A glycine sits in the middle of this site, on a target helix, where its lack of a side chain leaves the backbone open to an approaching binder. Leucines and isoleucines lie beside it, with arginines around the edge. The target is a STAS domain-containing protein from Nocardioides, and the design is an 81-residue minibinder. All structures and outcomes here are predicted by a model, and none is measured.

Target sequence: MTLTVRSSMSPPTVRVQVRGDLDLFSARRVGMRIDRARQQGCHQVLVDAGGVTFVNGSALGVFIRTLRALTEESGSMQFTSVSPSFERLCALTGIDTVLGLGSLTVPETPVDRGR

Starting binder: QHPVFNVLLKEVDSGAKDEPEVKKASKKVVKELKKAGDLSPETRERAVAILQIIASVGGLTGKEIEKLVKKLRKLLDEEAN

Here is the predicted structure of the unmutated complex.
């Protein structure tokens, strides 16, 4: 499914809605949209990934790098929603803590976080 | 046991996580995992995803990478036994 990214800025917050397939290349396009919002004063990023149909580990790596960059400048990135595919990959790899998904309801993932 | 993974594990254990060699090794292991017939599909998918995260190199602390490598090692040891 082709990637669709929609953003809505209300500084200091940007809400980014992502639908479709996330791989290394398409996730970089989401990162570029976030970078544009940061240049416009948005340092609090809310990501709606509820429409993501496919995601791989390379895409998760892009989001991790984006999160760290925001954190280093005292910003934040939080996921407001994640699709079953996104949630499943985070559970399979155990990186939900790194992405800060602990505030979302992920019943199968908490068992892997501390092991 | 999967000898290809021993090369990657050795690179990460040496603390060379920012080296191009770790990135190359991770990509090589991903290719081998995708054609490995001796792993369950679930185990292969999980291992490939972990390796893709490690191969990204950046945004992770050394501790976070060590946790991922430990998960990968444990996953493969369980499959080998």
């Amino acid at each position: 499914m082709t990637l669709t990214v929609r953003s809505s800025m209300s500084p200091p917050t940007v809400r980014v809605q992502v639908r479709g397939d996330l791989d290394l290349f398409s996730a970089r396009r989401v990162g570029m949209r976030i970078d544009r919002a940061r240049q416009q004063g948005c340092h609090q990023v809310l990501v709606d990934a509820g429409g993501v149909t496919f995601v791989n580990g390379s895409a998760l790596g892009v989001f991790i790098r984006t999160l760290r960059a925001l954190t280093e400048e005292s910003g934040s990135m939080q996921f407001t929603s994640v699709s079953p595919s996104f949630e499943r990959l985070c559970a399979l790899t155990g990186i939900d803590t790194v992405l800060g998904l602990g505030s979302l309801t992920v019943p199968e993932t908490p068992v892997d976080r501390g092991r | 046991q999967h000898p290809v993974f021993n090369v990657l594990l050795k690179e990460v254990d040496s603390g060379a996580k920012d080296e191009p060699e770790v990135k190359k090794a991770s990509k090589k292991v991903v290719k081998e995992l995708k054609k490995a017939g001796d792993l369950s599909p679930e185990t292969r998918e999980r291992a490939v995803a972990i390796l893709q995260i490690i191969a990204s190199v950046g945004g992770l602390t050394g501790k976070e990478i060590e946790k991922l490598v430990k998960k990968l090692r444990k996953l493969l040891d369980e499959e080998a036994n």

That glycine is Gly57. From binder helix 3, Gln52 hydrogen-bonds to its backbone, while Ile53 rests against it and target Leu60, Thr93 and Ile95. Binder Glu45 and Glu64 form salt bridges with target Arg88 and Arg68, respectively. Each variant is made from the template, the best binder so far.

With A49L, the modelled interface deteriorates. Ala49, in helix 3, lies against target Leu89, and the leucine variant finds no reliable binding position. The space probably suits only a small side chain.

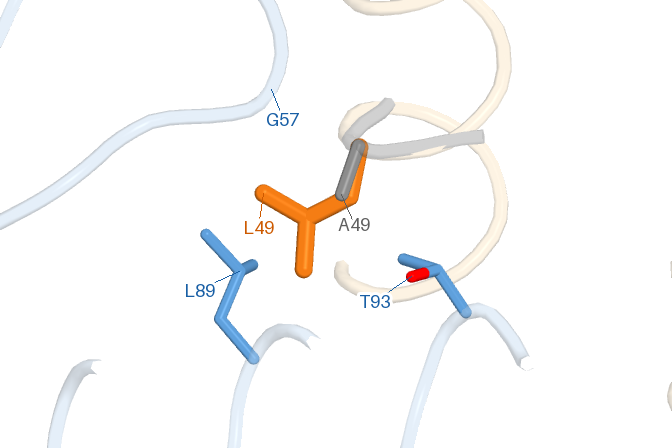
A49L, with the old side chain in gray, the new one in orange, and target Gly57, Leu89 and Thr93 in blue. The close-ups each come from a single predicted structure, whose polar contacts are dashed; the text counts only contacts that most of the models share.

R46Q leaves the modelled interface about the same. In helix 3, glutamine both touches target Leu92 and hydrogen-bonds to its backbone, as arginine does, so the charge seems dispensable. The template keeps Arg46.

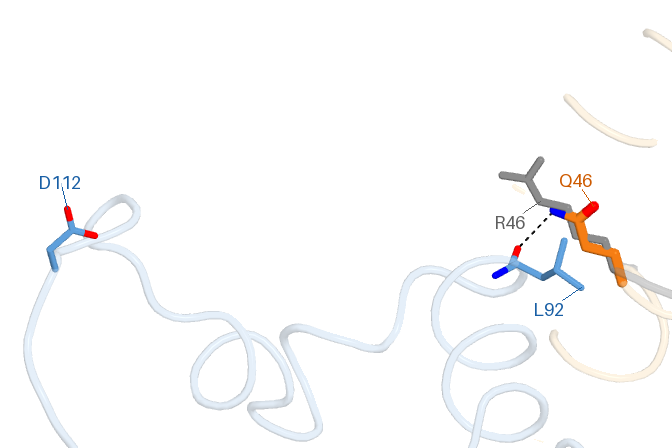
R46Q beside target Leu92 and Asp112.

Pairing E64D with K71H in helix 4 makes little difference. The shorter Asp64 holds the salt bridge to target Arg68 but no longer reaches Val98. His71 stays against target Thr93 and adds a hydrogen bond to its backbone. Neither mutation is kept.

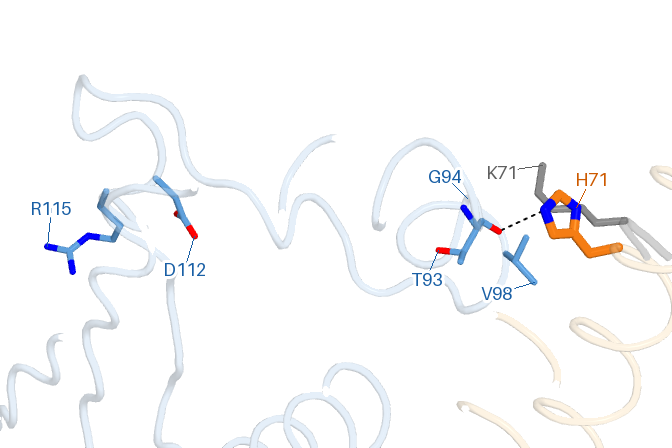
K71H near target Thr93, Gly94 and Val98.

A49K makes the modelled interface deteriorate sharply. Alanine's fit against target Leu89 gives way to an uncertain placement of the whole binder. Lysine likely brings the same crowding as leucine, plus the cost of a charge beside a nonpolar surface.

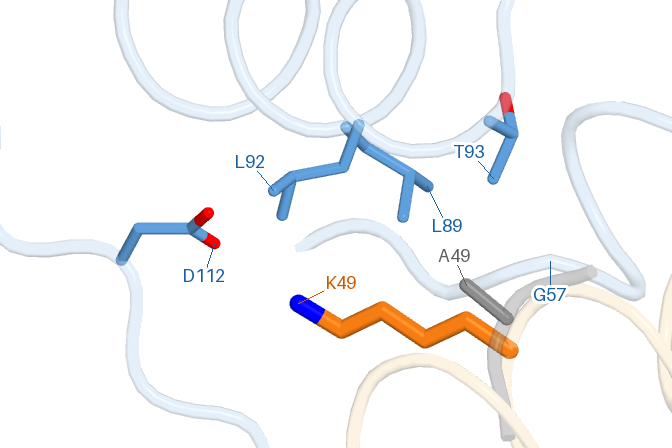
A49K among target Gly57, Leu89, Leu92 and Thr93.

When I50N and I53D go into helix 3 together, the modelled interface deteriorates. Both isoleucines cover target Thr93, with Ile53 extending to target Gly57, Leu60 and Ile95, and without them no dependable complex emerges. Polar groups plausibly suit this greasy patch poorly, though the two effects cannot be separated.

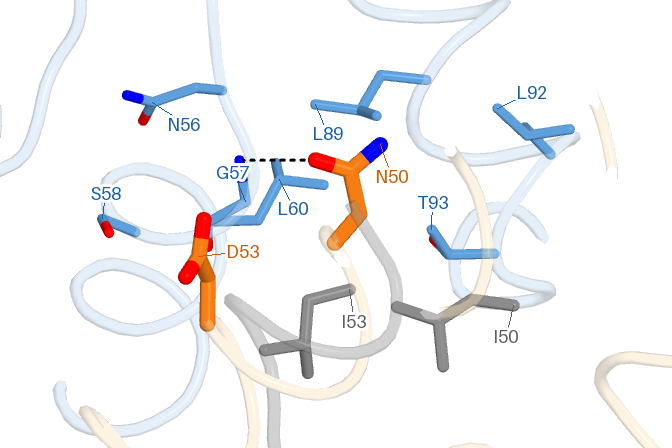
I50N and I53D facing target Gly57, Leu60, Leu92 and Thr93.

Under I53E and L68M, the modelled interface deteriorates severely. Binder Ile53 and Leu68, the latter in helix 4, share target Ile95, and the variant has no settled position. Burying a carboxylate is the likelier problem, but methionine may contribute.

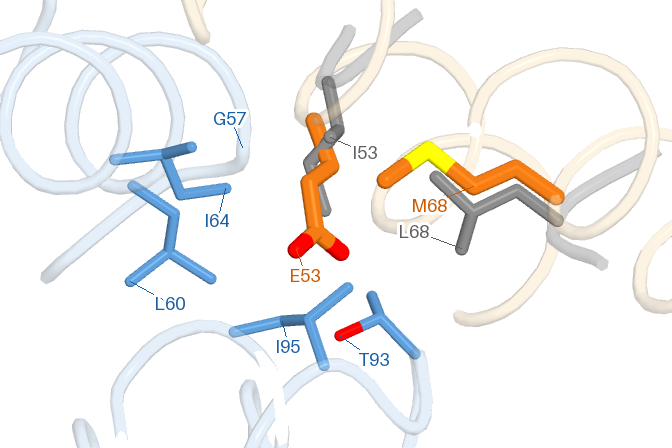
I53E and L68M laid onto the template's pose, near target Gly57, Leu60, Ile64, Thr93 and Ile95.

The modelled interface holds steady with K71R. Arginine preserves lysine's contact with target Thr93 and also hydrogen-bonds to the backbone of Leu92. As with histidine, the added bond brings no clear benefit, perhaps because water serves equally well. Lys71 stays.

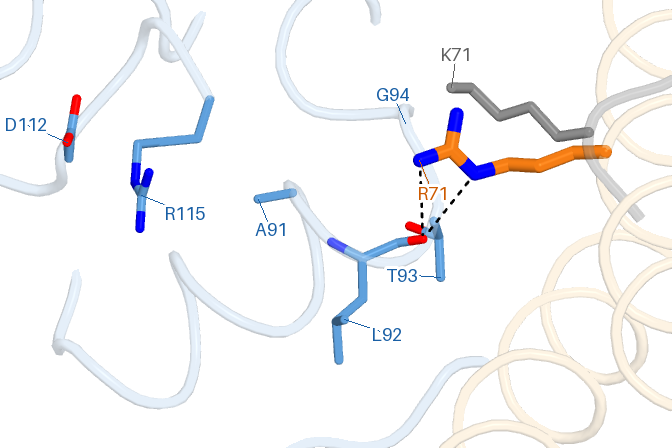
K71R alongside target Leu92, Thr93 and Gly94.

G58A, in helix 3, is also neutral. Glycine and alanine each only graze target Arg65, so the added methyl appears to have little to cover. The template is still the starting design.

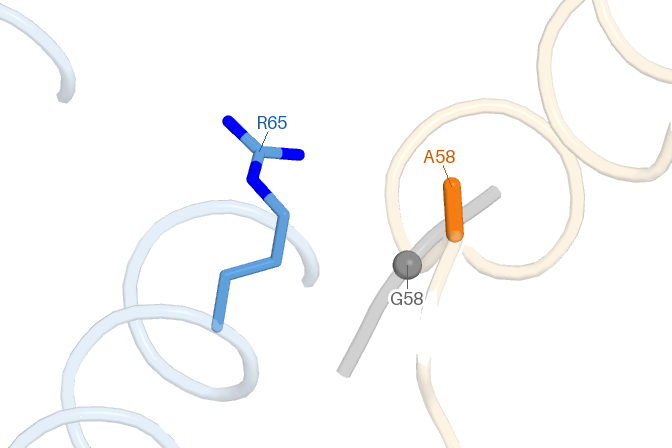
G58A next to target Arg65.

After E64M, the modelled interface is much as before. Methionine gives up the salt bridge to target Arg68, which it merely brushes, and the contact with Val98. Elsewhere, binder Leu68 leaves target Ile95, while binder Ser56 gains packing and a hydrogen bond at target Ser58. These changes may offset each other, and the mutation is set aside.

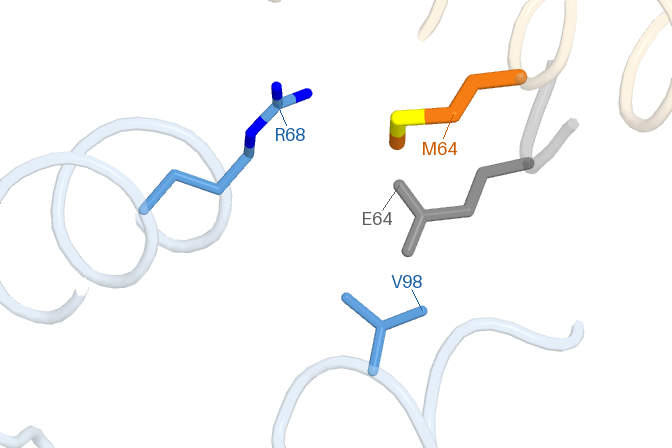
E64M with target Arg68 and Val98.

I50Y together with I53K makes the modelled interface deteriorate drastically. In the template, both helix 3 isoleucines lie on target Thr93, and Ile53 also meets target Gly57, Leu60 and Ile95, but the variant settles into no convincing position. A bulky ring and a buried charge could each disrupt this snug, largely nonpolar patch, and neither can be singled out.

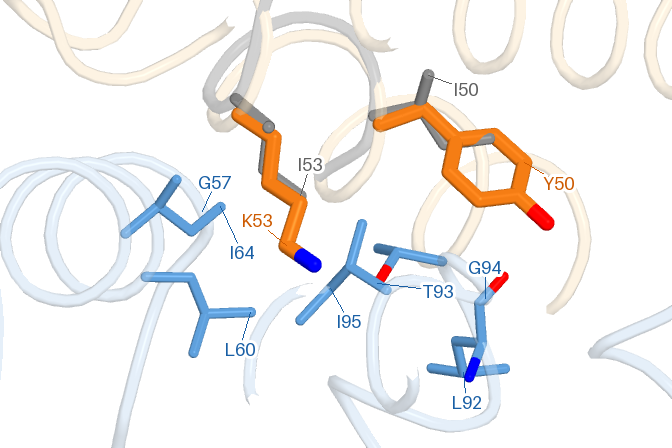
I50Y and I53K laid onto the template's pose, near target Gly57, Leu60, Leu92, Thr93 and Ile95.

With Q52F, the modelled interface improves. The ring cannot make glutamine's hydrogen bond to target Gly57, but lies across Gly57 and Ser58, and the binder shifts. Binder Ser56 now meets target Ser58 and bonds to its backbone, binder Asp13 replaces Glu64 as the partner of target Arg68, and binder Leu68 leaves target Ile95. The gain may come from the ring or from this rearrangement. Q52F enters the template.

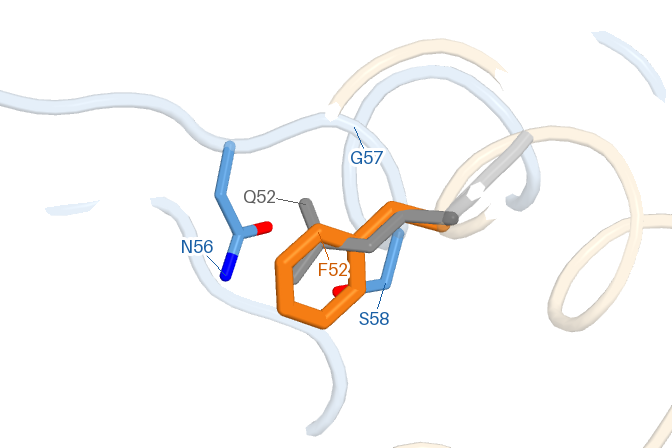
Q52F by target Asn56, Gly57 and Ser58.

V57P causes the modelled interface to deteriorate steeply. Val57 sits against target Gly61 and Ile64, and its backbone hydrogen-bonds to target Arg65. The proline variant cannot be placed reliably, probably because a residue with no amide hydrogen distorts helix 3.

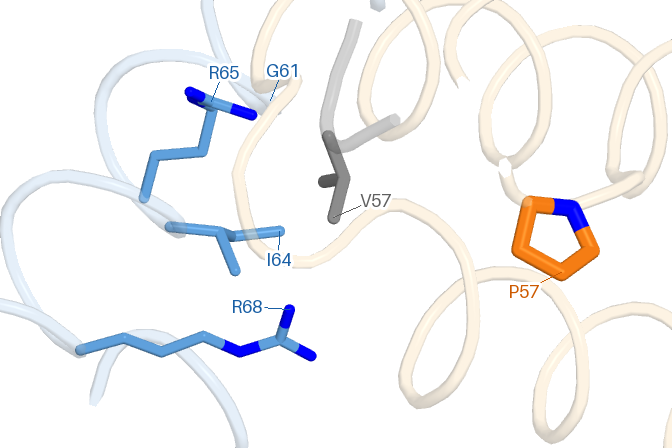
V57P overlaid on the template's pose, with target Gly61, Ile64, Arg65 and Arg68.

For L60P, in the loop after helix 3, the deterioration is large too. The backbone of binder Leu60 hydrogen-bonds to target Arg28 in the template, whereas the variant has no well-defined docking. Proline may forbid the loop shape that presents this bond.

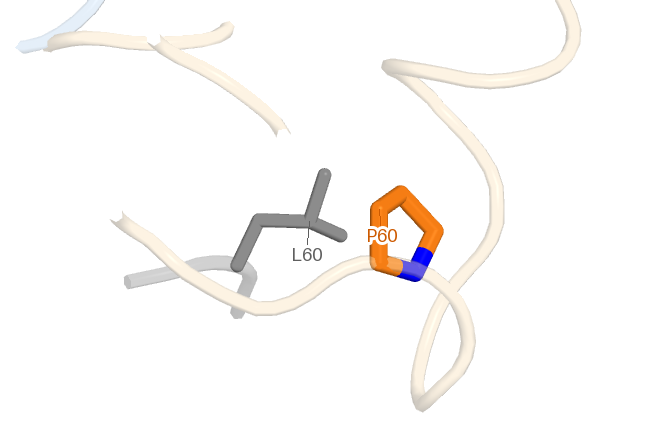
L60P on the template's pose, with no target residue near enough to draw.

On introducing S56I, the modelled interface deteriorates greatly. Ser56, in helix 3, nestles against target Ser58 and Gly61 and hydrogen-bonds to the backbones of Ser58 and Val62. No trustworthy pose remains with isoleucine, which lacks the hydroxyl and may be too bulky for the way this template sits.

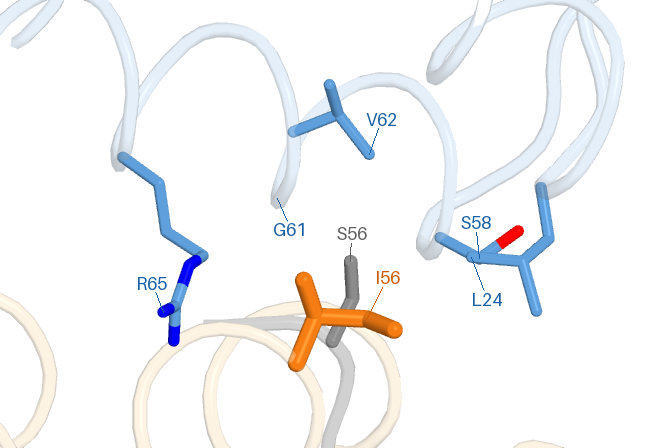
S56I amid target Leu24, Ser58, Gly61, Val62 and Arg65.

When L60Y and I65L are combined, the modelled interface again deteriorates heavily. In the template, binder Leu60 bonds through its backbone to target Arg28, and Ile65 in helix 4 touches target Leu24. The variant's position is unresolved, so the contacts cannot say whether the larger ring or the altered branching is responsible.

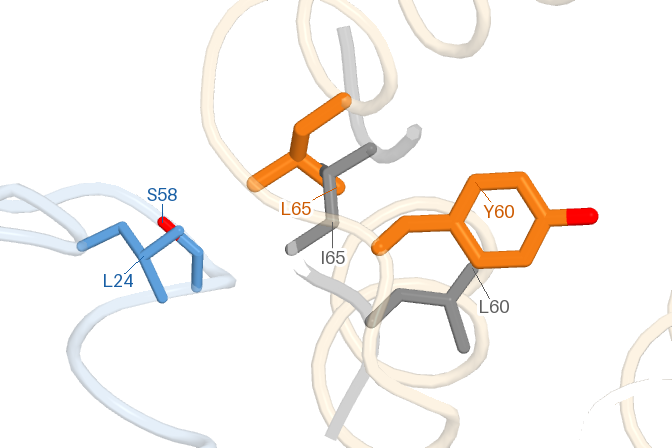
L60Y and I65L superposed on the template's pose, near target Leu24 and Ser58.

With F52Q and S56I together, the modelled interface improves greatly. Gln52 recovers its hydrogen bond to target Gly57 while still touching Ser58. Ile56 spreads over target Leu24, Ser58, Gly61 and Val62, and its backbone bonds to Arg65. Binder Glu42 also reaches target Leu92, while binder Val57 leaves target Gly61.

This variant becomes the template. It differs from the start only by S56I, so isoleucine earns the gain over that design, presumably by burying more nonpolar surface. It differs from the earlier S56I variant only at position 52, so the benefit depends on that neighbor. Phe52 and Ile56, a helical turn apart, may compete for room around target Ser58.

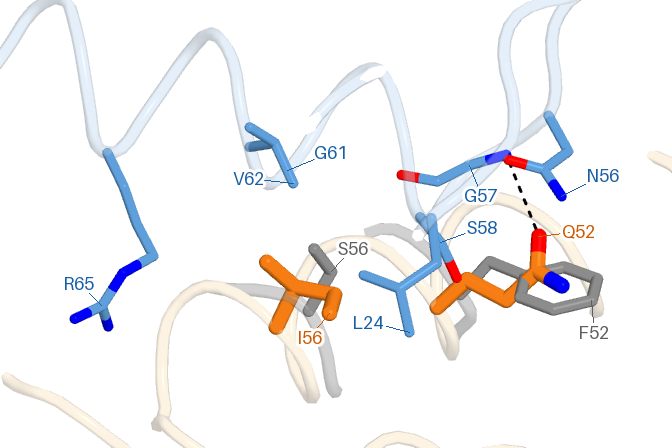
F52Q and S56I opposite target Leu24, Gly57, Ser58, Gly61 and Val62.

E42D plus V57F, both in helix 3, makes the modelled interface deteriorate markedly. Asp42 loses target Leu92 and only skims Arg88, while Phe57 loses target Ile64 and the backbone bond to Arg65. Binder Ile56 comes off target Val62, binder Glu45 comes off target Leu92, and target Arg68 switches from binder Asp13 to Glu64. The ring may prop the helix away, although the shortened acid could also matter.

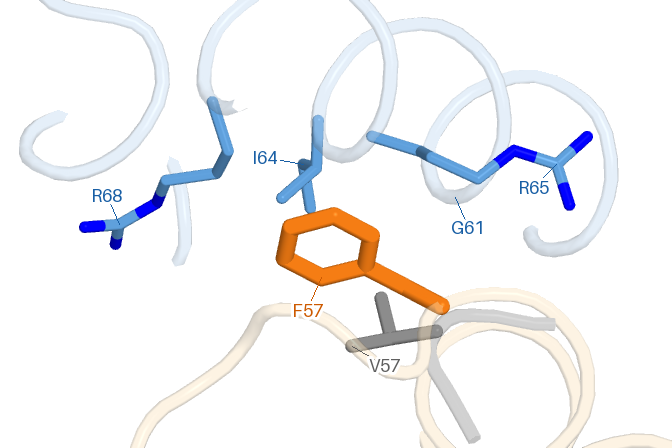
V57F near target Gly61, Ile64, Arg65 and Arg68.

G15V, in helix 1, improves the modelled interface substantially. Neither glycine nor valine makes lasting contact with the target, so the effect seems indirect. Binder Glu19 takes over the salt bridge to target Arg68 from Asp13, binder Val22 settles onto target Ile64, and binder Glu45 leaves target Leu92. Valine may reshape or stiffen the turn into helix 2, and it is carried forward.

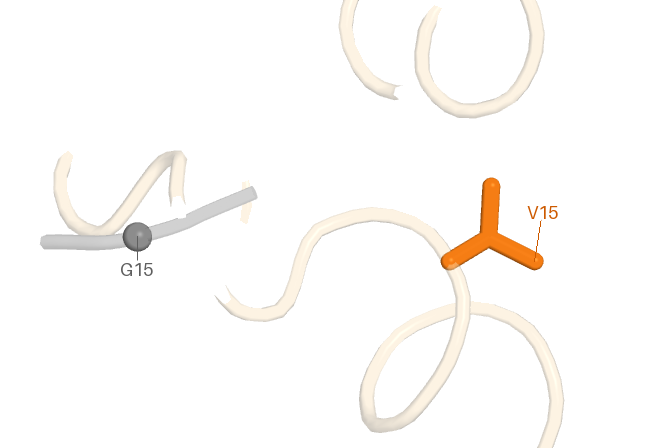
G15V with the previous binder laid onto the new pose, and no target residue within drawing range.

V22L with E45D leaves the modelled interface essentially level. In helix 2, leucine trades valine's packing against target Ile64 for glancing contact with Ile64, Ile95 and Val98. Asp45 drops the salt bridge to target Arg88, and binder Glu42 slips off target Leu92. The contacts do not explain why these losses cost so little. Neither mutation is adopted.

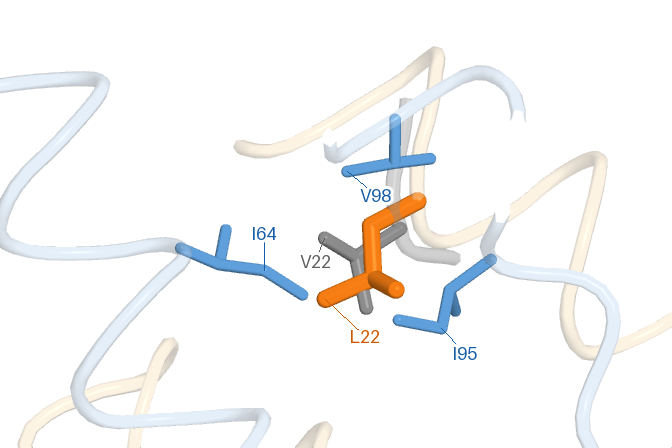
V22L beside target Ile64, Ile95 and Val98.

The best design carries G15V and S56I, and its modelled interface is well defined and much improved over the start.

Final binder: QHPVFNVLLKEVDSVAKDEPEVKKASKKVVKELKKAGDLSPETRERAVAILQIIAIVGGLTGKEIEKLVKKLRKLLDEEAN

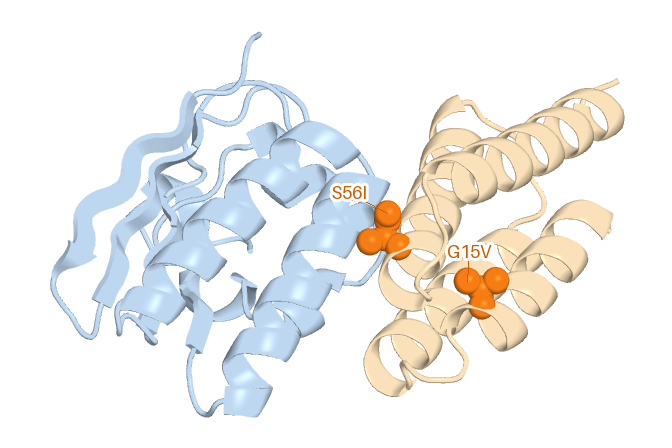
The final complex, with the target in pale blue, the binder in pale orange, and side chains that differ from the start as orange spheres.

The predictions favor a binder that lays branched, nonpolar side chains along one face of helix 3. Binder Ile50 and Ile53 cover the patch around target Thr93 and Ile95, Ile56 spans target Leu24, Gly61 and Val62, and Val57 meets target Ile64. Alongside Ile56, position 52 does best as glutamine, bonded to the backbone of target Gly57, and position 49 does best as a small alanine. Away from the interface, valine is preferred to glycine at binder position 15.

At the rim, binder Glu19 pairs with target Arg68, and Glu42 and Glu45 with target Arg88, though individual rim charges often appear replaceable. The predictions disfavor bulk at binder position 49, Phe52 combined with Ile56, and proline at 57 or 60. Charge at 53 and aromatic rings at 50, 57 or 60 also look best avoided, although that evidence comes only from paired mutations.